Scientist: The target is protein-lysine N-methyltransferase EEF2KMT isoform X1 from Nicrophorus vespilloides.

Target sequence: MCDKQLEVIKKQFFCGVPVTEIDWKDFLEHLSWEDQELFIQQTVDSSDNILHPLRVSYQKAFVKYVLDRLGTSEAVHDVVYNAFGRLVATPNTGDSFKHYRVSEQLNLILKENANFISEGTTGLCTWQAGIALAEWCVQNQEIFKGKTLHLAQKLRKS

Starting binder: GATEAWIAFVRSMKGVSDVEHRKDPDTPNHTLTFKVRDGDRTDTITDTYQLVDDGKSPVITAQRVVRDN

Modelled complex:
């Protein structure tokens, strides 16, 4: 398993890059049975995601995509099916988060959801300039070229 | 640590000034308060966050924006 490509996929997963836009290359084609477990443990079953989970519907789409690709090649490790089953059983309610690796020293976790949009100050909430700039900085990294990050689109270049 | 990195990142943003950090002594909450200038208007922004992952990751849970004009 290519550790370099794993780190790219992890960064894109954690900040919520649409699953079909993740830079998979041939990663899933070369994912051994044993490496399937590690991959799941470092993404949807990671402590980061368990403690500050991404939106459940996104996680379901991620694992479904993985299952669909593995199911066309070889036997699928039970951990992948178990992760999918856990996600299907998880209500798509409550808080969700995105994780942005801004630098080695700063991993920024953004709580997202409609629960923070409470009154007519919604336009002022887009002034989470620090979070939007973090997305912009991440989006300008090589591994994100051509990817769309939701909040980064709201920042205008000066 | 992460608070220092977060402060530095916020200070690098256009129009930002008066960055102040506070740790609430009674809760795990931190606040970072700063001003953002946009033309003639100035907003005071307060981000509420907690530190996780052994102090490496700020989790931003709330933001308050007050227009100062």
């Amino acid at each position: 398993m290519c550790d370099k490509q794993l780190e790219v996929i992890k960064k894109q997963f954690f900040c919520g890059v649409p699953v079909t836009e993740i830079d998979w290359k041939d990663f899933l084609e070369h994912l051994s049975w044993e490496d399937q477990e590690l991959f799941i443990q470092q993404t949807v079953d990671s402590s980061d995601n368990i403690l500050h989970p991404l939106r459940v519907s996104y996680q379901k789409a991620f694992v479904k995509y993985v299952l669909d690709r593995l199911g066309t090649s070889e036997a699928v490790h039970d951990v992948v099916y178990n992760a999918f089953g856990r996600l299907v059983a998880t209500p798509n309610t409550g808080d969700s988060f995105k994780h942005y690796r801004v630098s080695e020293q700063l991993n920024l976790i953004l709580k997202e959801n409609a629960n923070f949009i409470s009154e007519g100050t919604t336009g002022l909430c887009t002034w989470q300039a620090g979070i939007a700039l973090a997305e912009w900085c991440v989006q300008n990294q090589e591994i994100f070229k051509g990817k769309t990050l939701h909040l980064a689109q709201k920042l205008r270049k000066s | 640590g992460a608070t220092e990195a977060w402060i530095a990142f916020v200070r690098s943003m256009k129009g930002v000034s008066d960055v102040e950090h506070r740790k609430d002594p009674d809760t795990p909450n931190h606040t970072l308060t700063f001003k953002v200038r946009d033309g003639d208007r100035t907003d005071t922004i307060t981000d509420t966050y907690q530190l996780v992952d052994d102090g490496k990751s700020p989790v931003i849970t709330a933001q308050r924006v007050v227009r100062d004009n």

All structures and effects here are predicted by computer, and no binding has been measured.

Round 1 makes W6F/R41D/P58V/Q63M in the binder. W6 and P58 touch target L106 and L108, Q63 touches target Q128, and R41 has no steady partner. What happens?

Colleague: The set is predicted to stabilize the complex and becomes the best design so far. The binder shifts, with F6 and V58 keeping both leucines. V58 adds a backbone hydrogen bond to target N107, while M63 bonds to the backbone of target N115 and I117 and meets F116. Better strand pairing probably helps, since valine has the backbone NH that proline lacks, but no mutation is isolated.

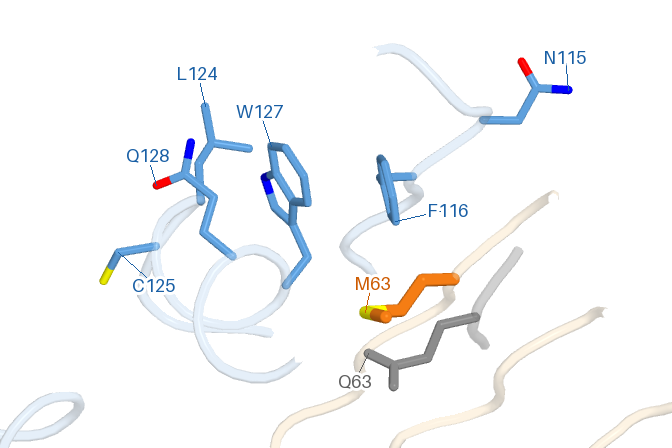
Q63M near target N115, F116 and Q128, with the old side chain gray, the new one orange and target residues blue. These views use one predicted model apiece and draw its polar contacts as dashes; only those that persist from model to model count as bonds in the text.

Scientist: Round 2 adds V58I/T61V. V58 lies against the two target leucines, and T61 bonds to the backbone of target N115.

Colleague: That is predicted to destabilize the complex, so it is dropped. I58 keeps valine's contacts, but V61 loses the bond and binder A62 leaves N115. The strand may loosen there.

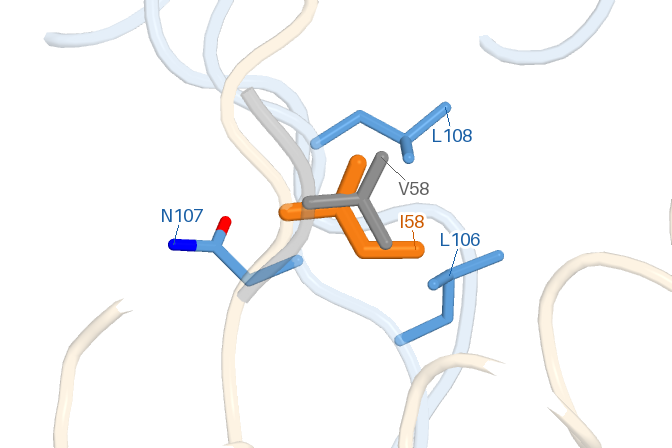
V58I beside target L106, N107 and L108.

Scientist: What about F9L/V58P in round 3? F9, in the binder's helix, touches target V102, L106 and C137, while V58 pairs with target N107 and I109.

Colleague: The pair is predicted to destabilize the complex greatly, leaving no reliable placement. Proline removes a backbone donor, and leucine may fill the hydrophobic patch less fully.

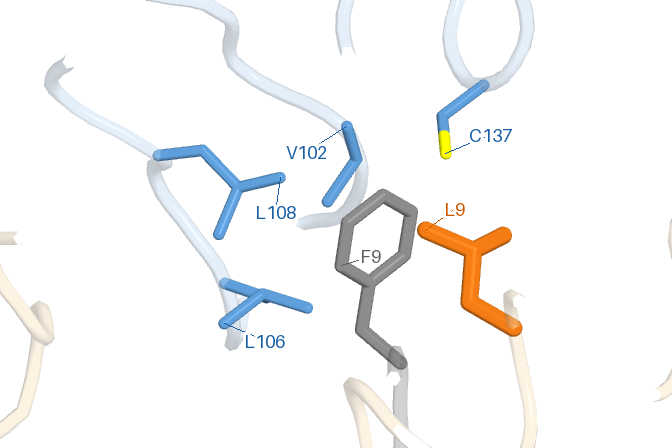
F9L with target V102, L106, L108 and C137.

Scientist: Round 4 is A5E/F6Y/T61H/A62L. A5 touches target Q105, F6 the leucine pair, and T61 and A62 target N115.

Colleague: Predicted stability falls. E5 adds target L106 and Y6 keeps both leucines, but H61 loses the backbone bond and L62 only grazes N115. Larger residues may fit this stretch poorly.

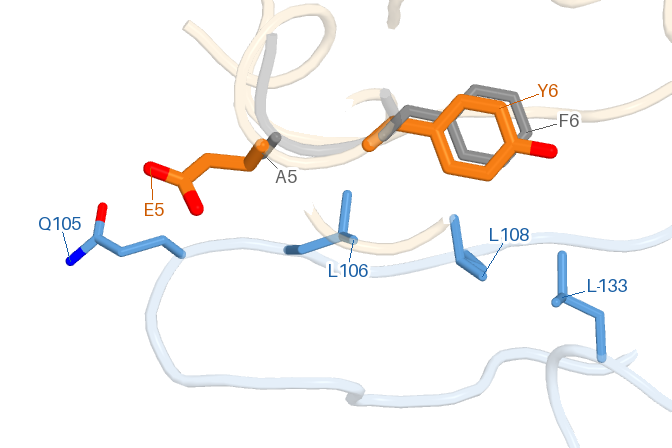
F6Y/A5E near target Q105, L106 and L108.

Scientist: Round 5 tries D38Q/S57D/M63L/R67L. S57 hydrogen-bonds to target N107, M63 meets target F116, R67 touches target T121, and D38 has no steady contact.

Colleague: Strong destabilization is predicted, and the binder cannot be placed with confidence. D57 might be repelled by target D48, though any of the four could contribute.

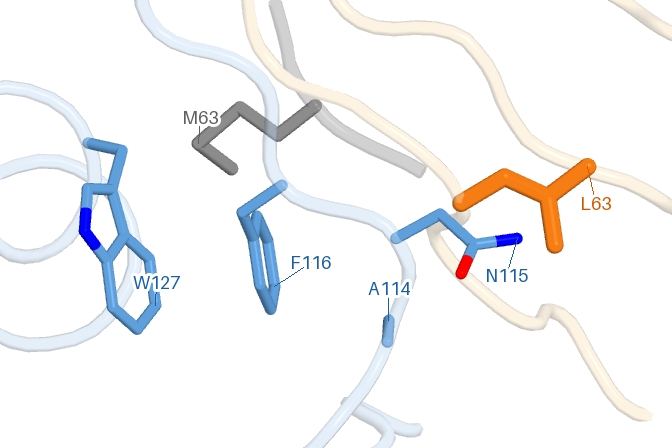
M63L overlaid on the earlier pose, near target N115, F116 and W127.

Scientist: And A5W/K56Y/V59Y/R67V in round 6? A5 touches target Q105, K56 brushes target Q105 through N107, V59 rests on target I109, and R67 on T121.

Colleague: These are predicted to destabilize the complex severely, with no dependable binding geometry. Three new aromatic side chains may crowd the same end of the interface.

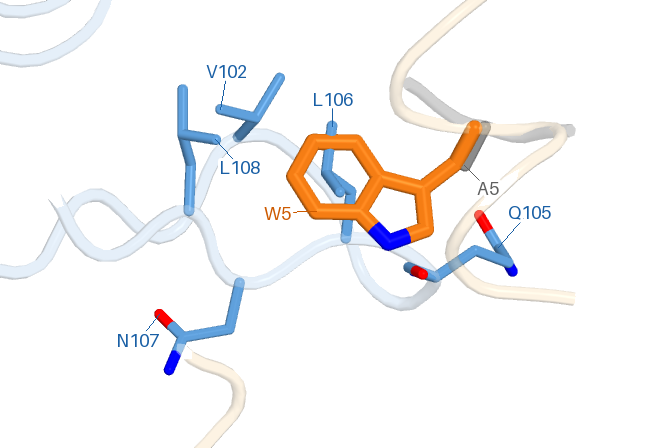
A5W overlaid on the earlier pose, near target Q105, L106 and L108.

Scientist: Round 7 brings A5G/M13D/D40S/T61S. A5, M13 and T61 contact target Q105, L133 and N115 respectively, while D40 has no steady partner.

Colleague: The complex is predicted to be less stable. D13 leaves L133 and merely skims target W136, while S61 loses its bond. A charge probably suits that leucine poorly, and glycine may weaken the binder's helix.

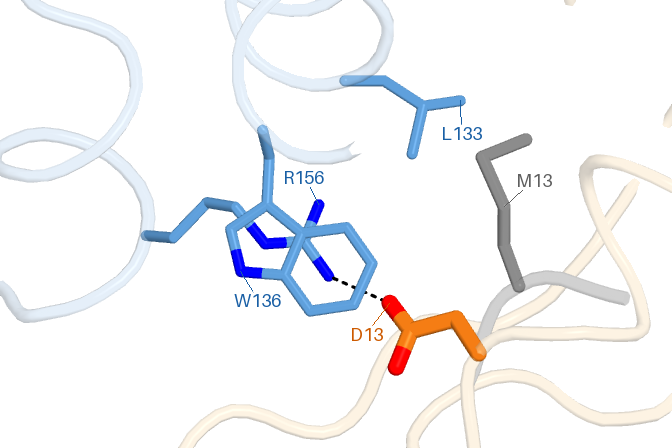
M13D with target L133 and W136.

Scientist: Round 8 is A5G/R67K, changing the residues against target Q105 and T121.

Colleague: It is predicted to destabilize the complex. K67 gains a backbone bond to target E119 and touches T122, but G5 only brushes target L106 and binder A62 leaves N115. Glycine's flexibility may outweigh the gain.

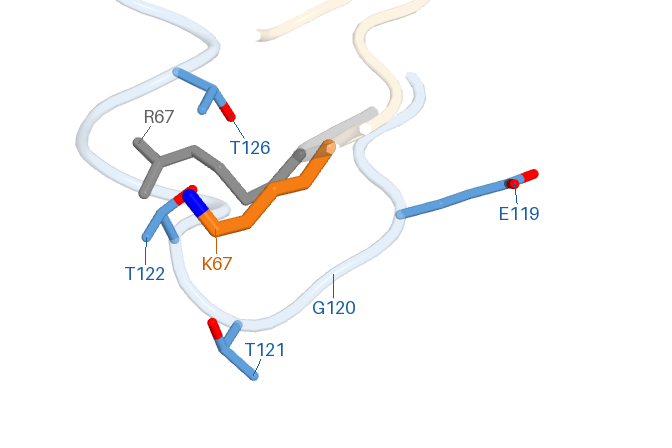
R67K near target E119, T121 and T122.

Scientist: How does S57Y/M63T/V65Y/R67T fare in round 9? S57 bonds to target N107, M63 and V65 pair with the target backbone at N115, I117 and E119, and R67 touches T121.

Colleague: The prediction is a destabilized complex. The binder shifts: Y57 bonds to target D48, T63 meets target C125 and T126, and Y65 meets W127. The backbone bonds at 63 and 65 disappear, and the new contacts apparently cannot compensate.

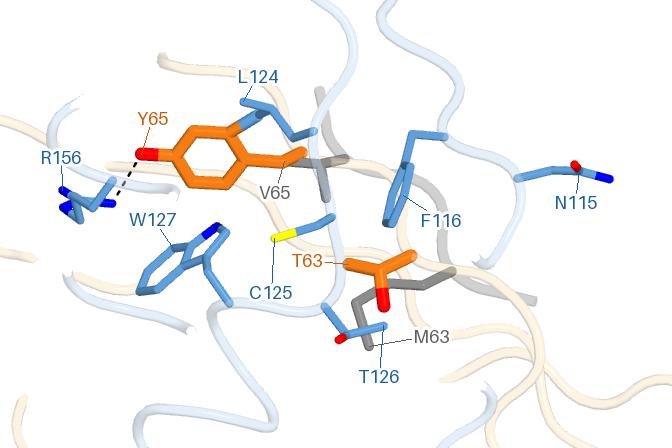
V65Y/M63T among target F116, C125, T126 and W127.

Scientist: Round 10 makes F6H/D41L/S57T/A62L. F6 covers the target leucines, S57 bonds to target N107, A62 touches N115, and D41 has no steady contact.

Colleague: Together they are predicted to destabilize the complex. H6 still touches both leucines, T57 loses the hydrogen bond, and L62 moves to target I117. The lost bond and a more polar ring on the leucines are plausible costs.

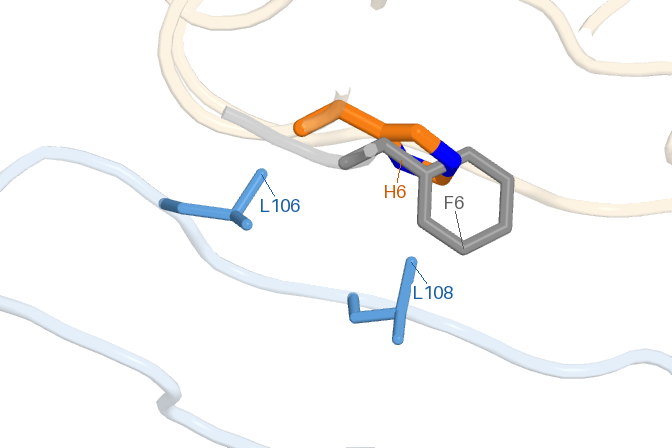
F6H against target L106 and L108.

Scientist: Round 11 is V36Y/D40S/D43E/V59N. V59 rests on target I109, D43 grazes target T126, and the other two lack steady contacts.

Colleague: A large loss of stability is predicted, with no trustworthy arrangement. Asparagine is a poor strand former and a polar partner for isoleucine, though Y36 could also disturb the binder's fold.

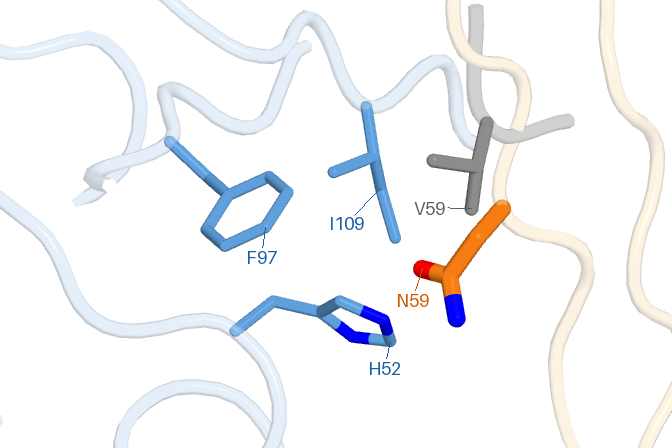
V59N overlaid on the earlier pose, with target H52, F97 and I109.

Scientist: What of M13F/K14Q/G39F/V58F in round 12? M13 touches target L133 and V58 the leucine pair, while K14 and G39 have no steady partners.

Colleague: They are predicted to destabilize the complex. F13 adds target C137 and F58 keeps its contacts, but binder F6 loses target L106. The larger ring at 58 may push its neighbor aside.

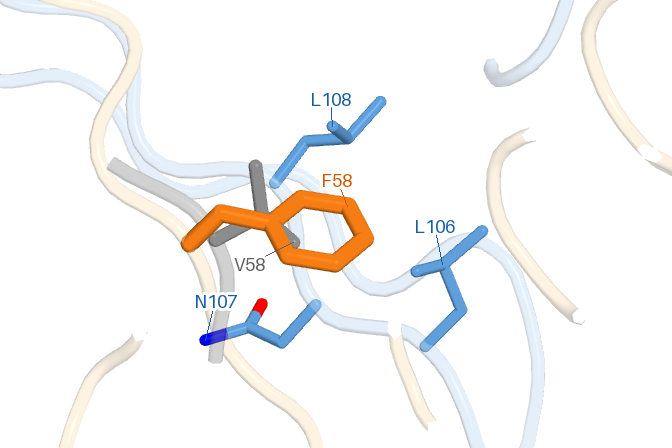
V58F beside target L106, N107 and L108.

Scientist: Round 13 tries K56V/V65H. K56 brushes target Q105 through N107, while V65 pairs with target I117 and E119 and touches T126.

Colleague: This pair is predicted to stabilize the complex and joins round 1's mutations in the best design so far. V56 settles against Q105 and bonds to the N107 backbone, H65 keeps valine's contacts, and binder V59 regains target F97. Strand-favoring valine may secure the start of the pairing.

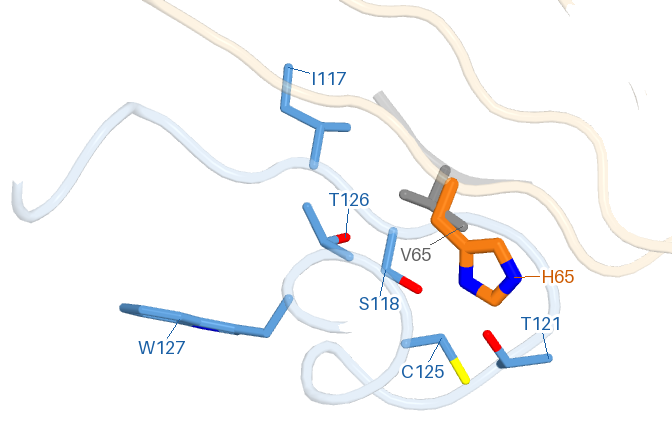
V65H near target I117, S118 and T126.

Scientist: Round 14 applies V56H/V66K to that design. V56 holds target Q105 and N107, and V66 touches target E119.

Colleague: Destabilization is predicted. H56 loses the backbone bond, and K66 touches E119 without forming a salt bridge. That fits a useful role for valine at 56.

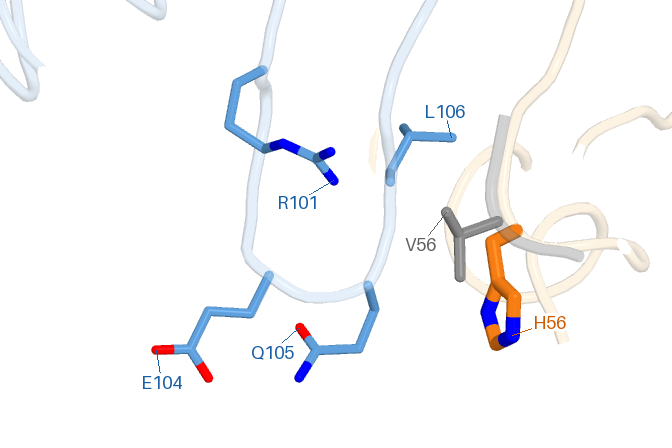
V56H near target E104, Q105 and L106.

Scientist: Round 15 is F9L/V56K/M63A/H65V. F9 touches target V102, L106, L108 and L133, V56 meets Q105, M63 meets F116 and G130, and H65 meets T126.

Colleague: The complex is predicted to lose stability. The binder shifts, and although the backbone bonds at 56, 63 and 65 survive, L9 keeps only L106 of its old partners. Binder R64 also loses its salt bridge to target E119. Reduced hydrophobic coverage is a likely cause.

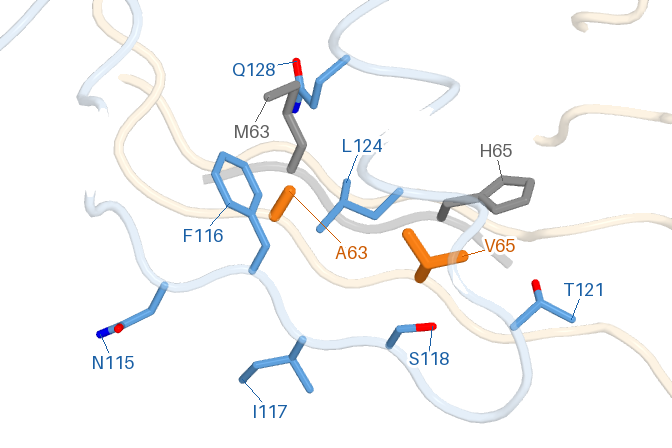
M63A/H65V near target F116, I117 and L124.

Scientist: And M63Q/H65V in round 16? Both old residues pair with the target backbone, and they touch F116 and T126 respectively.

Colleague: Predicted stability is essentially unchanged, so the best design so far stays. The binder shifts, Q63 meets target Q128, and both positions lose their backbone bonds. The contacts don't explain why this costs so little. Since both are starting residues, the earlier gains probably owe more to the other mutations.

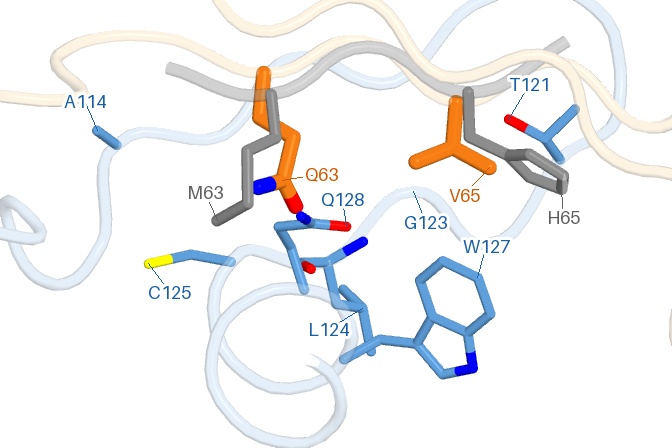
M63Q/H65V near target T121, L124 and Q128.

Scientist: Round 17 makes D43Y/A62L. D43 has no steady contact, and A62 touches target N115.

Colleague: They are predicted to destabilize the complex sharply, leaving the binder's position uncertain. L62 may be too bulky, as every variant carrying it fares worse, but it is never tested alone.

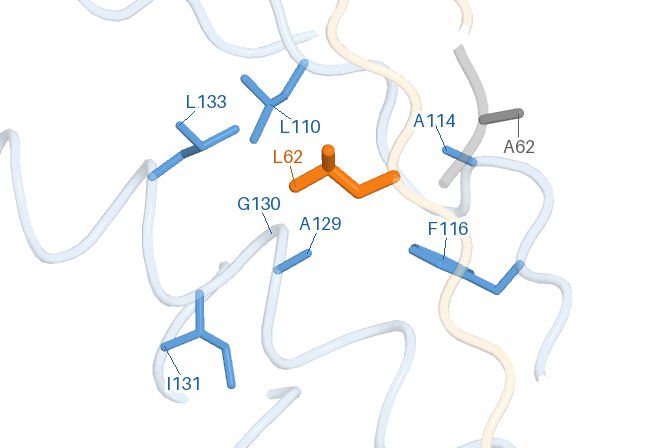
A62L overlaid on the earlier pose, near target L110, A114 and F116.

Scientist: Which design is best overall?

Colleague: Round 13's, carrying W6F/R41D/K56V/P58V/Q63M/V65H. It is predicted to form a far more stable complex than the start, with a confidently modelled interface.

Final binder: GATEAFIAFVRSMKGVSDVEHRKDPDTPNHTLTFKVRDGDDTDTITDTYQLVDDGVSVVITAMRHVRDN

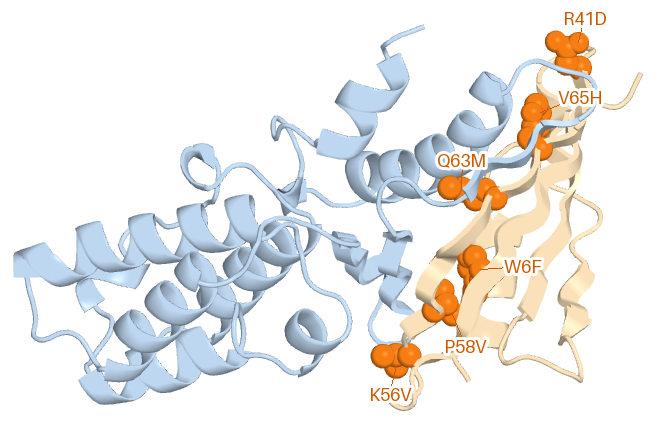
The final complex, with the target pale blue, the binder pale orange and mutated side chains as orange spheres.

Scientist: What does this target want from a binder?

Colleague: The predictions favor a binder strand at 56 to 67 pairing with the target backbone from N107 to E119. It does best with valines at 56, 58 and 59, serine at 57 bonding to target N107, and threonine and alanine at 61 and 62. Binder I60 touches target L110, and R64 forms a salt bridge with target E119. Alongside, hydrophobic F6, F9 and M13 cover target V102, L106, L108 and L133. Binder positions 63 and 65 are more flexible, accepting either methionine with histidine or glutamine with valine.

The predictions disfavor proline at 58, glycine at 5, charge at 13, a smaller side chain at 9, and bulky replacements at 58, 59 or 62. Every round changes several residues, so each of these preferences remains an inference.